# Tuning an antibody Fv against a DUF370 protein

The starting design is an antibody Fv that sits over a loop of its target, a DUF370 domain-containing protein from Acidaminococcus, holding it with CDR-H3 and all three light-chain CDRs.

Target sequence: MYLHVGNNYVVRCDEIIGIFDIRNKRTNIYRFFLKPRLGTDQVIDLTGDFPAASCVVTRDKIILSGISSRTLRKR

Starting design: VH: QVQLVQSGAEVKKPGASVKVSCKASGYTSTNAEAHWVRQAPGQGLEWMGRIKIDNGDTKYAPRLQDRVTMTRDTSTSTVYMELSSLRSEDTAVYYCARLEIGRNKYYWGQGTTVTVSS VL: DVVMTQSPLSLPVTLGQPASISCKSSQSYVYDEGRYVLHWFQQRPGQSPRRLIYKDETRSSGVPDRFSGSGSGTDFTLKISRVEAEDVGVYYCMQVLPSLYTFGQGTRLEIK

This is the structural model for those sequences.
Amino acid sequence: MYLHVGNNYVVRCDEIIGIFDIRNKRTNIYRFFLKPRLGTDQVIDLTGDFPAASCVVTRDKIILSGISSRTLRKR
Amino acid sequence: QVQLVQSGAEVKKPGASVKVSCKASGYTSTNAEAHWVRQAPGQGLEWMGRIKIDNGDTKYAPRLQDRVTMTRDTSTSTVYMELSSLRSEDTAVYYCARLEIGRNKYYWGQGTTVTVSS
Amino acid sequence: DVVMTQSPLSLPVTLGQPASISCKSSQSYVYDEGRYVLHWFQQRPGQSPRRLIYKDETRSSGVPDRFSGSGSGTDFTLKISRVEAEDVGVYYCMQVLPSLYTFGQGTRLEIK
């Protein structure tokens, strides 16, 4: 079973560790987890020049999505 | 690291067309966009449009959409910008800028001077 | 049609002093949940532009921490805490909308 995370990208649901809201850049998840990893090969950025709403953390990768974490969790 | 090399300077007459190339080398991916930005002498930057490398999808600035065409050749890692019906106000330096989306990094070409004069 | 207005247009600064550049958008575009995207670019004399700050406040690789970006809504600011000689150039903001990227008119920073 796969989760569509935008830009025609899918992730196996059994590989997902968590789905986090990253819109507020003052949160601990953004400041201490995501920000140090931006620009590394751990991160697949689906957003380009547009704002990221969520990050989907898998066993291997962190995927930045323009789709909110609330919306992704309902899928 | 990615390097962008643009084609050489052009001199054109009003009404002609110009096609500028921008070749990428180094560690590139198809998860990328190429943007074109121009700068008239003594003036600021103007965004012209962008092309997605993976599928060729384009968006153009509304002021230019009737005259600009952007294409890419993935086999040579080259993007092209063609501007038709040239006017003297199209005299500018034309820059290509490549966004490697996954790394969120921009790389810039050296610029191509296009001069439109009668 | 979006207009990005920078102020000041000319900014002479004494070495070692702070500098501040304002960028205002004529039209607010709010992505889902109140998010905006504004980038800052630097163009040194005779060089291609380069991106300094992206997505409002994130510094590009290799950009010194004396550069910072802030703002929300229609009002954005680029600050340089202590201006150095290599900071001479023109600074542009750019707003990103789904179908249109718009530069400000530029702020020329010079050393007094």
């Amino acid at each position: 079973m796969y989760l569509h995370v935008g830009n025609n990208y899918v992730v196996r649901c059994d590989e997902i560790i968590g789905i986090f809201d990253i819109r507020n850049k003052r949160t601990n998840i953004y400041r201490f987890f995501l920000k140090p990893r931006l620009g590394t090969d751990q991160v697949i950025d689906l957003t380009g020049d547009f704002p990221a709403a969520s990050c989907v953390v898998t066993r291997d990768k962190i995927i930045l999505s323009g789709i909110s974490s609330r919306t992704l969790r309902k899928r | 690291q990615v390097q962008l090399v643009q084609s050489g300077a052009e001199v054109k007459k009003p009404g002609a067309s110009v096609k500028v190339s921008c070749k990428a080398s180094g560690y590139t991916s198809t998860n990328a966009e190429a943007h074109w930005v121009r700068q008239a002498p003594g003036q600021g930057l103007e965004w012209m449009g962008r092309i997605k490398i993976d599928n060729g999808d384009t968006k153009y600035a509304p002021r230019l959409q009737d005259r600009v065409t952007m294409t890419r050749d993935t086999s040579t890692s080259t993007v092209y910008m063609e501007l038709s019906s040239l006017r003297s106000e199209d005299t500018a330096v034309y820059y290509c800028a490549r966004l490697e989306i996954g790394r969120n990094k921009y790389y810039w070409g050296q610029g191509t001077t296009v001069t439109v004069s009668s | 049609d979006v207009v990005m207005t920078q102020s000041p247009l000319s900014l002479p600064v004494t070495l070692g002093q702070p500098a501040s550049i304002s960028c205002k958008s004529s039209q607010s575009y709010v992505y889902d949940e109140g998010r905006y995207v504004l980038h800052w670019f630097q163009q040194r004399p005779g060089q291609s532009p380069r991106r300094l700050i992206y997505k409002d406040e994130t510094r590009s690789s290799g950009v010194p921490d004396r550069f910072s970006g802030s703002g929300s809504g229609t009002d954005f600011t680029l600050k340089i805490s202590r201006v150095e000689a290599e900071d001479v150039g023109v600074y542009y903001c750019m707003q990103v909308l789904p179908s249109l990227y718009t530069f400000g008119q530029g702020t020329r920073l010079e050393i007094k």

Binder residues are marked VH or VL, and numbering runs sequentially along each chain. All structures here are computed, and each change in binding reflects how a structure prediction model rates that variant's interface, not a measurement.

Target D49 lies in the middle of the site, hydrogen-bonded to VH Y106, VL H39 and VL Y101. On one side, VH L99 rests against target G48; on the other, VL Y31 covers target F50 and P51. Each design below makes one substitution in the parent, meaning the best design so far.

## Around the target loop

VL V37, in CDR-L1, lies against target P51. What happens when VL V37S puts a small polar side chain there?

Result: Predicted affinity increases, and this design becomes the parent. Serine keeps the P51 contact and adds a hydrogen bond to the backbone of target D49, which probably explains the gain. VL H39 also shifts its hydrogen bond from the D49 side chain to the backbone.

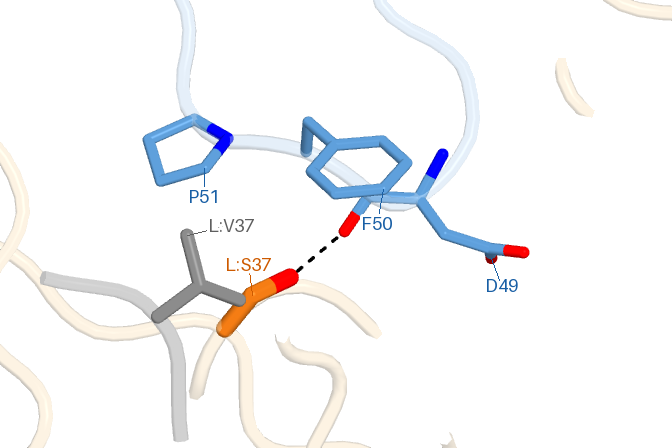
VL V37S beside target D49, F50 and P51, with the old side chain in gray, the new one in orange and target residues in blue. The close-ups each come from a single predicted structure, whose polar contacts are dashed; the description keeps to bonds found in a majority of the models.

VH N104, in CDR-H3, hydrogen-bonds to target D45 and the backbone of G48. How does the similarly sized but nonpolar VH N104L compare?

Result: It is predicted to bind worse, so asparagine stays. Leucine touches both target residues but bonds to neither, suggesting that this spot needs polar groups as well as a fitting shape.

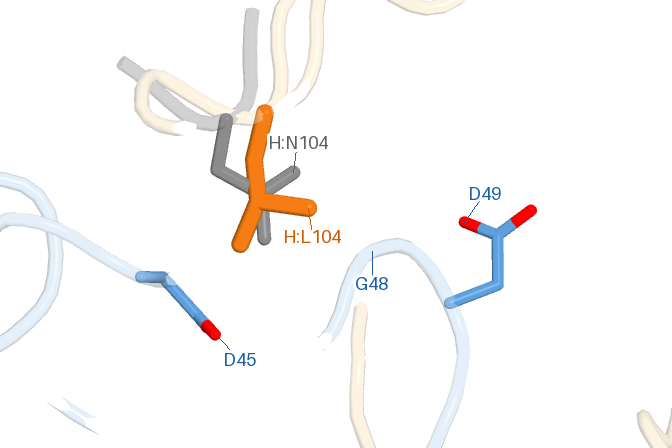
VH N104L with target D45, G48 and D49.

## The rim of the interface

In the parent, VL E33 of CDR-L1 only grazes target R23. What does reversing its charge with VL E33R do?

Result: Predicted affinity is about the same, and the parent is kept. Arginine also just brushes R23. The glutamate forms a salt bridge with R23 in some models, including the starting one, but that pairing seems to count for little.

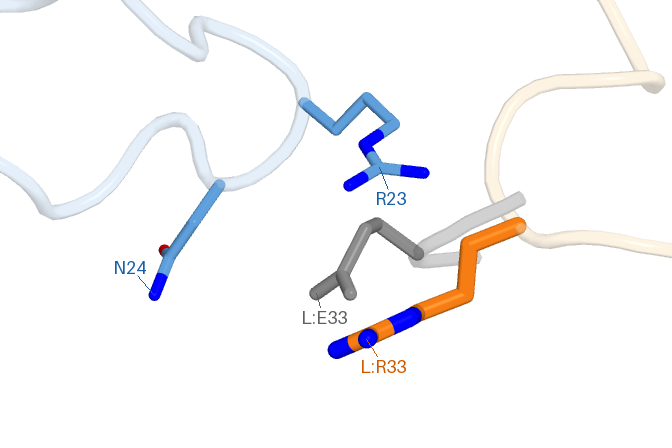
VL E33R near target R23 and N24.

VH N31, in CDR-H1, hydrogen-bonds to target N7. What follows when VH N31F trades its amide for an aromatic ring?

Result: A predicted gain, which is carried forward. Phenylalanine lies against target N7 and L46. Covering the hydrophobic leucine plausibly outweighs a hydrogen bond that water can replace.

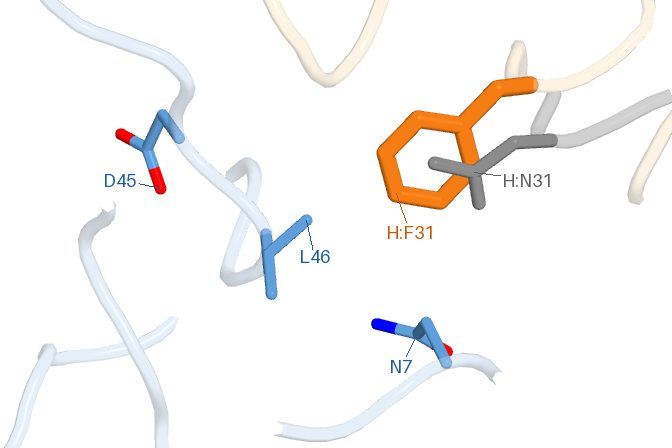
VH N31F with target N7, D45 and L46.

VL E57, in CDR-L2, makes a hydrogen bond to target Y30 and a salt bridge to K35. Does the shorter acid of VL E57D make a difference?

Result: The prediction hardly moves, and glutamate stays. Aspartate loses target Y30 but forms salt bridges with K25 and K35, and its backbone bonds to K35. These exchanges appear to cancel out.

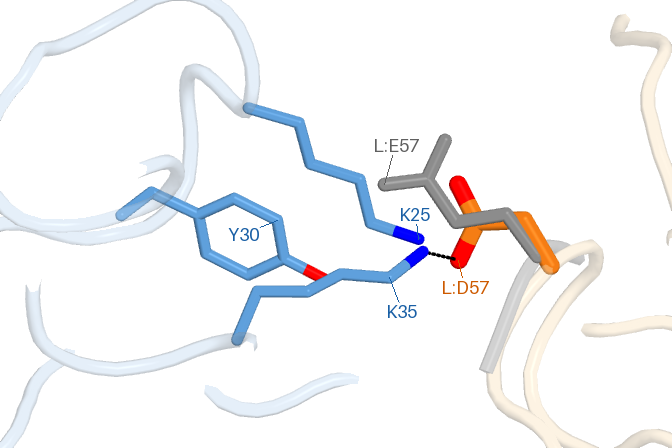
VL E57D among target K25, Y30 and K35.

VL Y36, in CDR-L1, has only a glancing contact with target P51. How does the smaller VL Y36T fare?

Result: This design is predicted to bind better and becomes the parent. Threonine is just as marginal a contact, while VL H39 moves its hydrogen bond back to the side chain of target D49. Direct contacts do not explain the gain; an adjustment of CDR-L1 might.

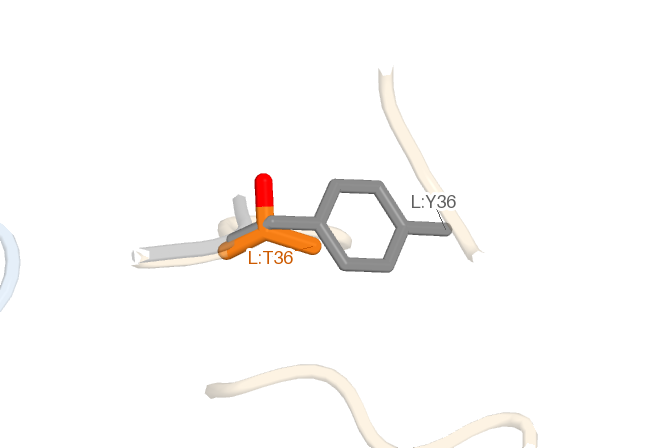
VL Y36T, with no target residue near enough to be drawn.

## The pocket around target G48 to F50 and its surroundings

VH L99, in CDR-H3, rests on target G48. What is the effect of a polar ring here, in VH L99H?

Result: Predicted affinity decreases sharply, and leucine is retained. Histidine still meets G48, as VH I101 now does, but VH N104 loses its bond to the G48 backbone and its packing against target D45. The rigid ring may fit poorly against the glycine and unsettle CDR-H3.

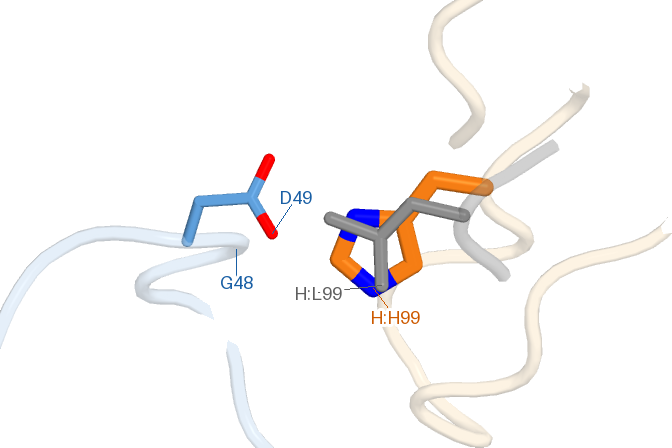
VH L99H beside target G48 and D49.

VL V96, in CDR-L3, sits against target D49 and F50. What does the longer, flexible side chain of VL V96M do?

Result: A large predicted loss, so the parent stands. Methionine touches the same residues, but VL H39 loses its hydrogen bond to D49 and VL K55 no longer lies against F50. The extra length probably crowds the pocket.

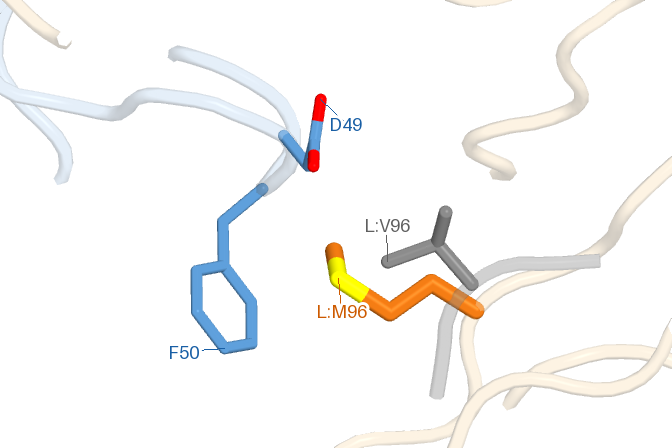
VL V96M beside target D49 and F50.

VL Y54 is a framework residue that skims target L38 and G39. How does VL Y54H affect the design?

Result: It is predicted to bind far worse and is set aside. Histidine makes only slight contact with target D45, and both VH G102 and VH N104 lose their hydrogen bonds to that residue. New contacts, from VH I101 to target L46 and G48 and from VL R51 to target D49, do not compensate. The tyrosine may help hold CDR-H3 in position.

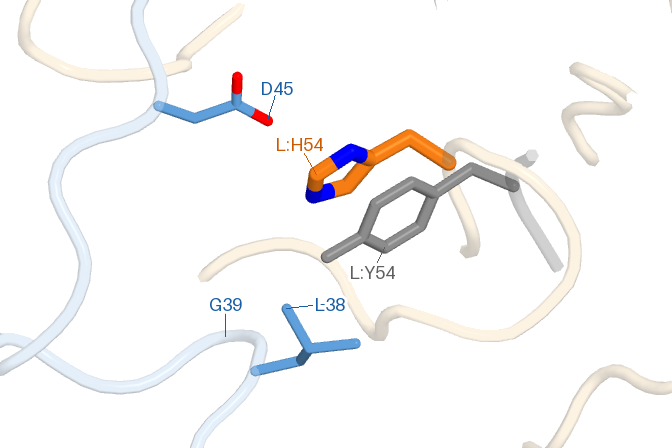
VL Y54H with target L38, G39 and D45.

VL P98, in CDR-L3, just reaches target F50. What happens with an aromatic side chain, in VL P98F?

Result: Predicted affinity decreases, and proline stays. The new ring finds no lasting target contact. VL V96 loses its packing with target D49, VL K55 loses its packing with F50, and VL H39 switches to the D49 backbone. Proline's rigidity may be shaping this loop.

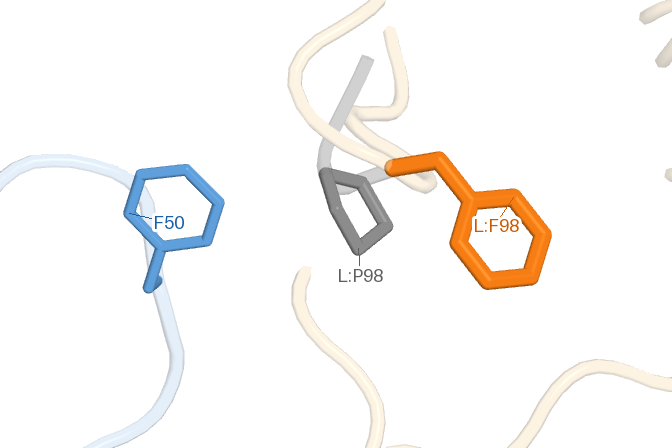
VL P98F near target F50.

VL V96 still lies against target D49 and F50. How does VL V96L, branched like valine and one carbon larger, compare?

Result: The predicted loss is large, and valine is kept. Leucine preserves both contacts, yet the bond from VL H39 to D49 disappears, as it does with methionine. Together, the two designs suggest a tight size limit.

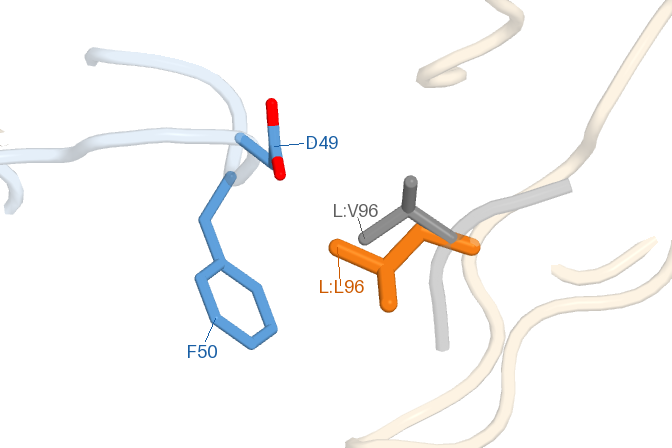
VL V96L beside target D49 and F50.

## Along CDR-H3 and CDR-L1

VH G102 makes a backbone-to-backbone hydrogen bond with target D45. What comes of giving it a side chain with VH G102I?

Result: The design is predicted to bind worse, so glycine remains. Isoleucine keeps the bond and adds packing against target Y9 and I44, while VH I101 reaches target L46. However, VH R103 now lies near the like-charged target K61. That repulsion, or backbone strain, may outweigh the added packing.

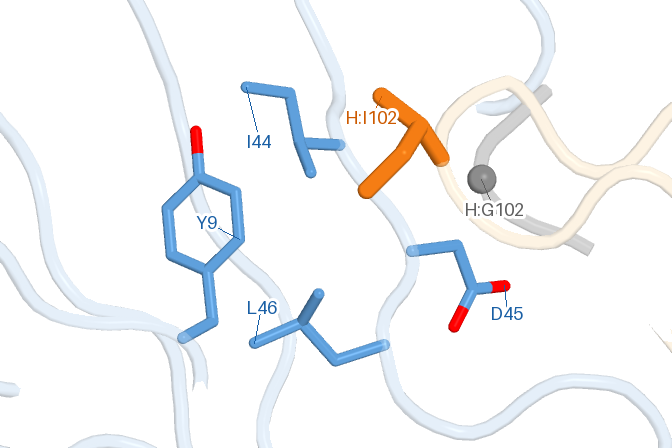
VH G102I with target Y9, I44, D45 and L46.

VH L99 touches target G48, next to the acidic D49. What does a positive charge do here, in VH L99K?

Result: Predicted affinity decreases steeply, and the parent is unchanged. Lysine contacts both residues and forms a salt bridge with D49, but VH Y106 loses its packing there and the VL K55 backbone loses its bond to target K25. Since histidine also fares badly, the likely problem is burying a polar group where leucine fits.

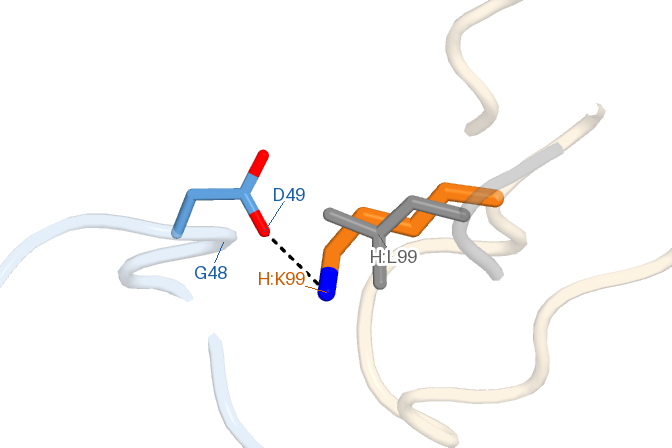
VH L99K beside target G48 and D49.

VL T36 scarcely touches target P51. What happens when VL T36I keeps the branched shape but makes it nonpolar?

Result: A predicted loss, so threonine stays. Isoleucine has the same faint contact, and VL H39 moves from the side chain of target D49 to its backbone, as with tyrosine at this position. A small polar residue may set the loop better, though the contacts leave the cause uncertain.

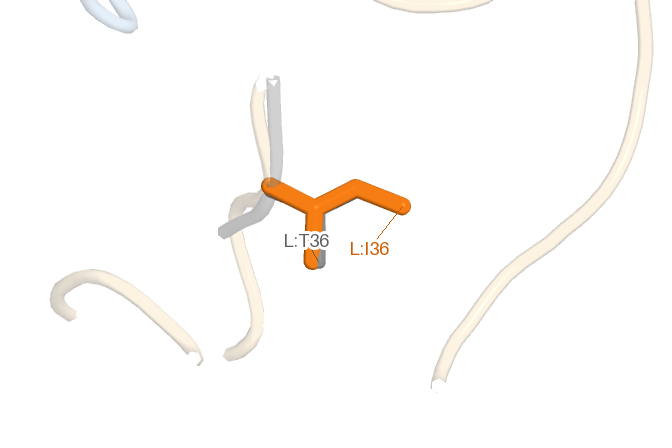
VL T36I, with no target residue close enough to show.

VL Y31 lies across target F50 and P51. How does the acidic VL Y31E fare?

Result: It is predicted to bind much worse and is not carried forward. Glutamate makes no stable target contact, and VL H39 again switches to the backbone of target D49. A charged side chain is probably a poor substitute for an aromatic face against these nonpolar rings.

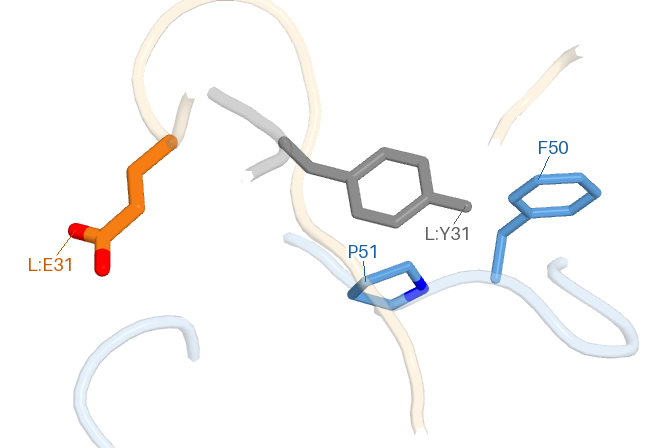
VL Y31E with target F50 and P51.

VH Y106 both presses against target D49 and hydrogen-bonds to it. What does VH Y106L change?

Result: Predicted affinity holds roughly steady, and the parent is retained. Leucine has no consistent target contact, and the VL K55 backbone loses its bond to target K25. The contacts do not explain this tolerance, though the other partners of D49 may suffice.

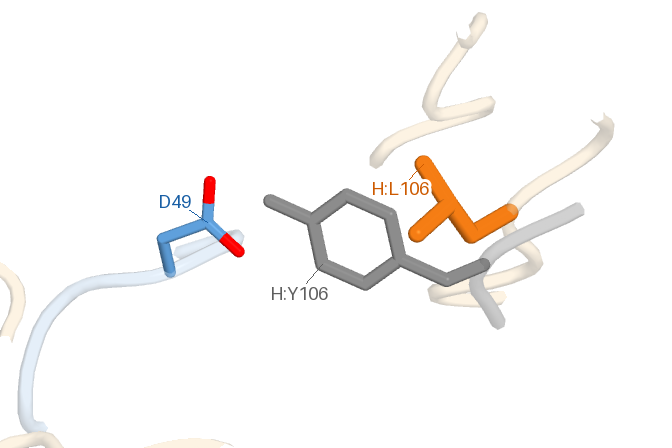
VH Y106L near target D49.

## The interface as a whole

The best design combines VH N31F with VL Y36T/V37S. It is predicted to bind far better than the starting design, and its interface is modelled with confidence.

Final design: VH: QVQLVQSGAEVKKPGASVKVSCKASGYTSTFAEAHWVRQAPGQGLEWMGRIKIDNGDTKYAPRLQDRVTMTRDTSTSTVYMELSSLRSEDTAVYYCARLEIGRNKYYWGQGTTVTVSS VL: DVVMTQSPLSLPVTLGQPASISCKSSQSYVYDEGRTSLHWFQQRPGQSPRRLIYKDETRSSGVPDRFSGSGSGTDFTLKISRVEAEDVGVYYCMQVLPSLYTFGQGTRLEIK

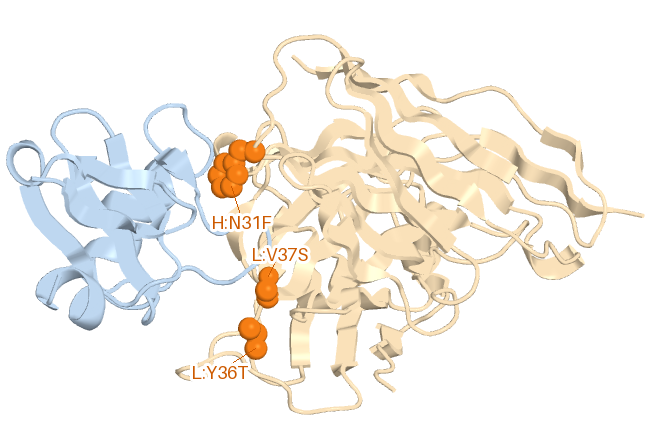
The final complex, with the target in pale blue, the binder in pale orange and the side chains of VH N31F and VL Y36T/V37S as orange spheres.

The predictions favor a snug pocket around target G48 to P51: leucine at VH 99 against G48, a compact valine at VL 96 against D49 and F50, and an aromatic ring at VL 31 over F50 and P51. Polar groups complete the fit, with serine at VL 37 bonding to the D49 backbone and asparagine at VH 104 to target D45 and G48. VL H39, VL K55 and VL Y101 also bond to the target loop, although no design tests them directly.

Farther out, the predictions favor phenylalanine at VH 31 against target L46 and threonine at VL 36. They also favor keeping VL Y54, VL P98 and VH G102, which probably support the binding loops. VL E33, VL E57 and VH Y106 each tolerate the one substitution tried.

The changes to avoid are extra bulk at VL 96, polar or charged groups at VH 99, and loss of the tyrosine at VL 31 or VL 54. On this target, a new salt bridge or added packing can come with lower predicted affinity when the surrounding contacts are disturbed.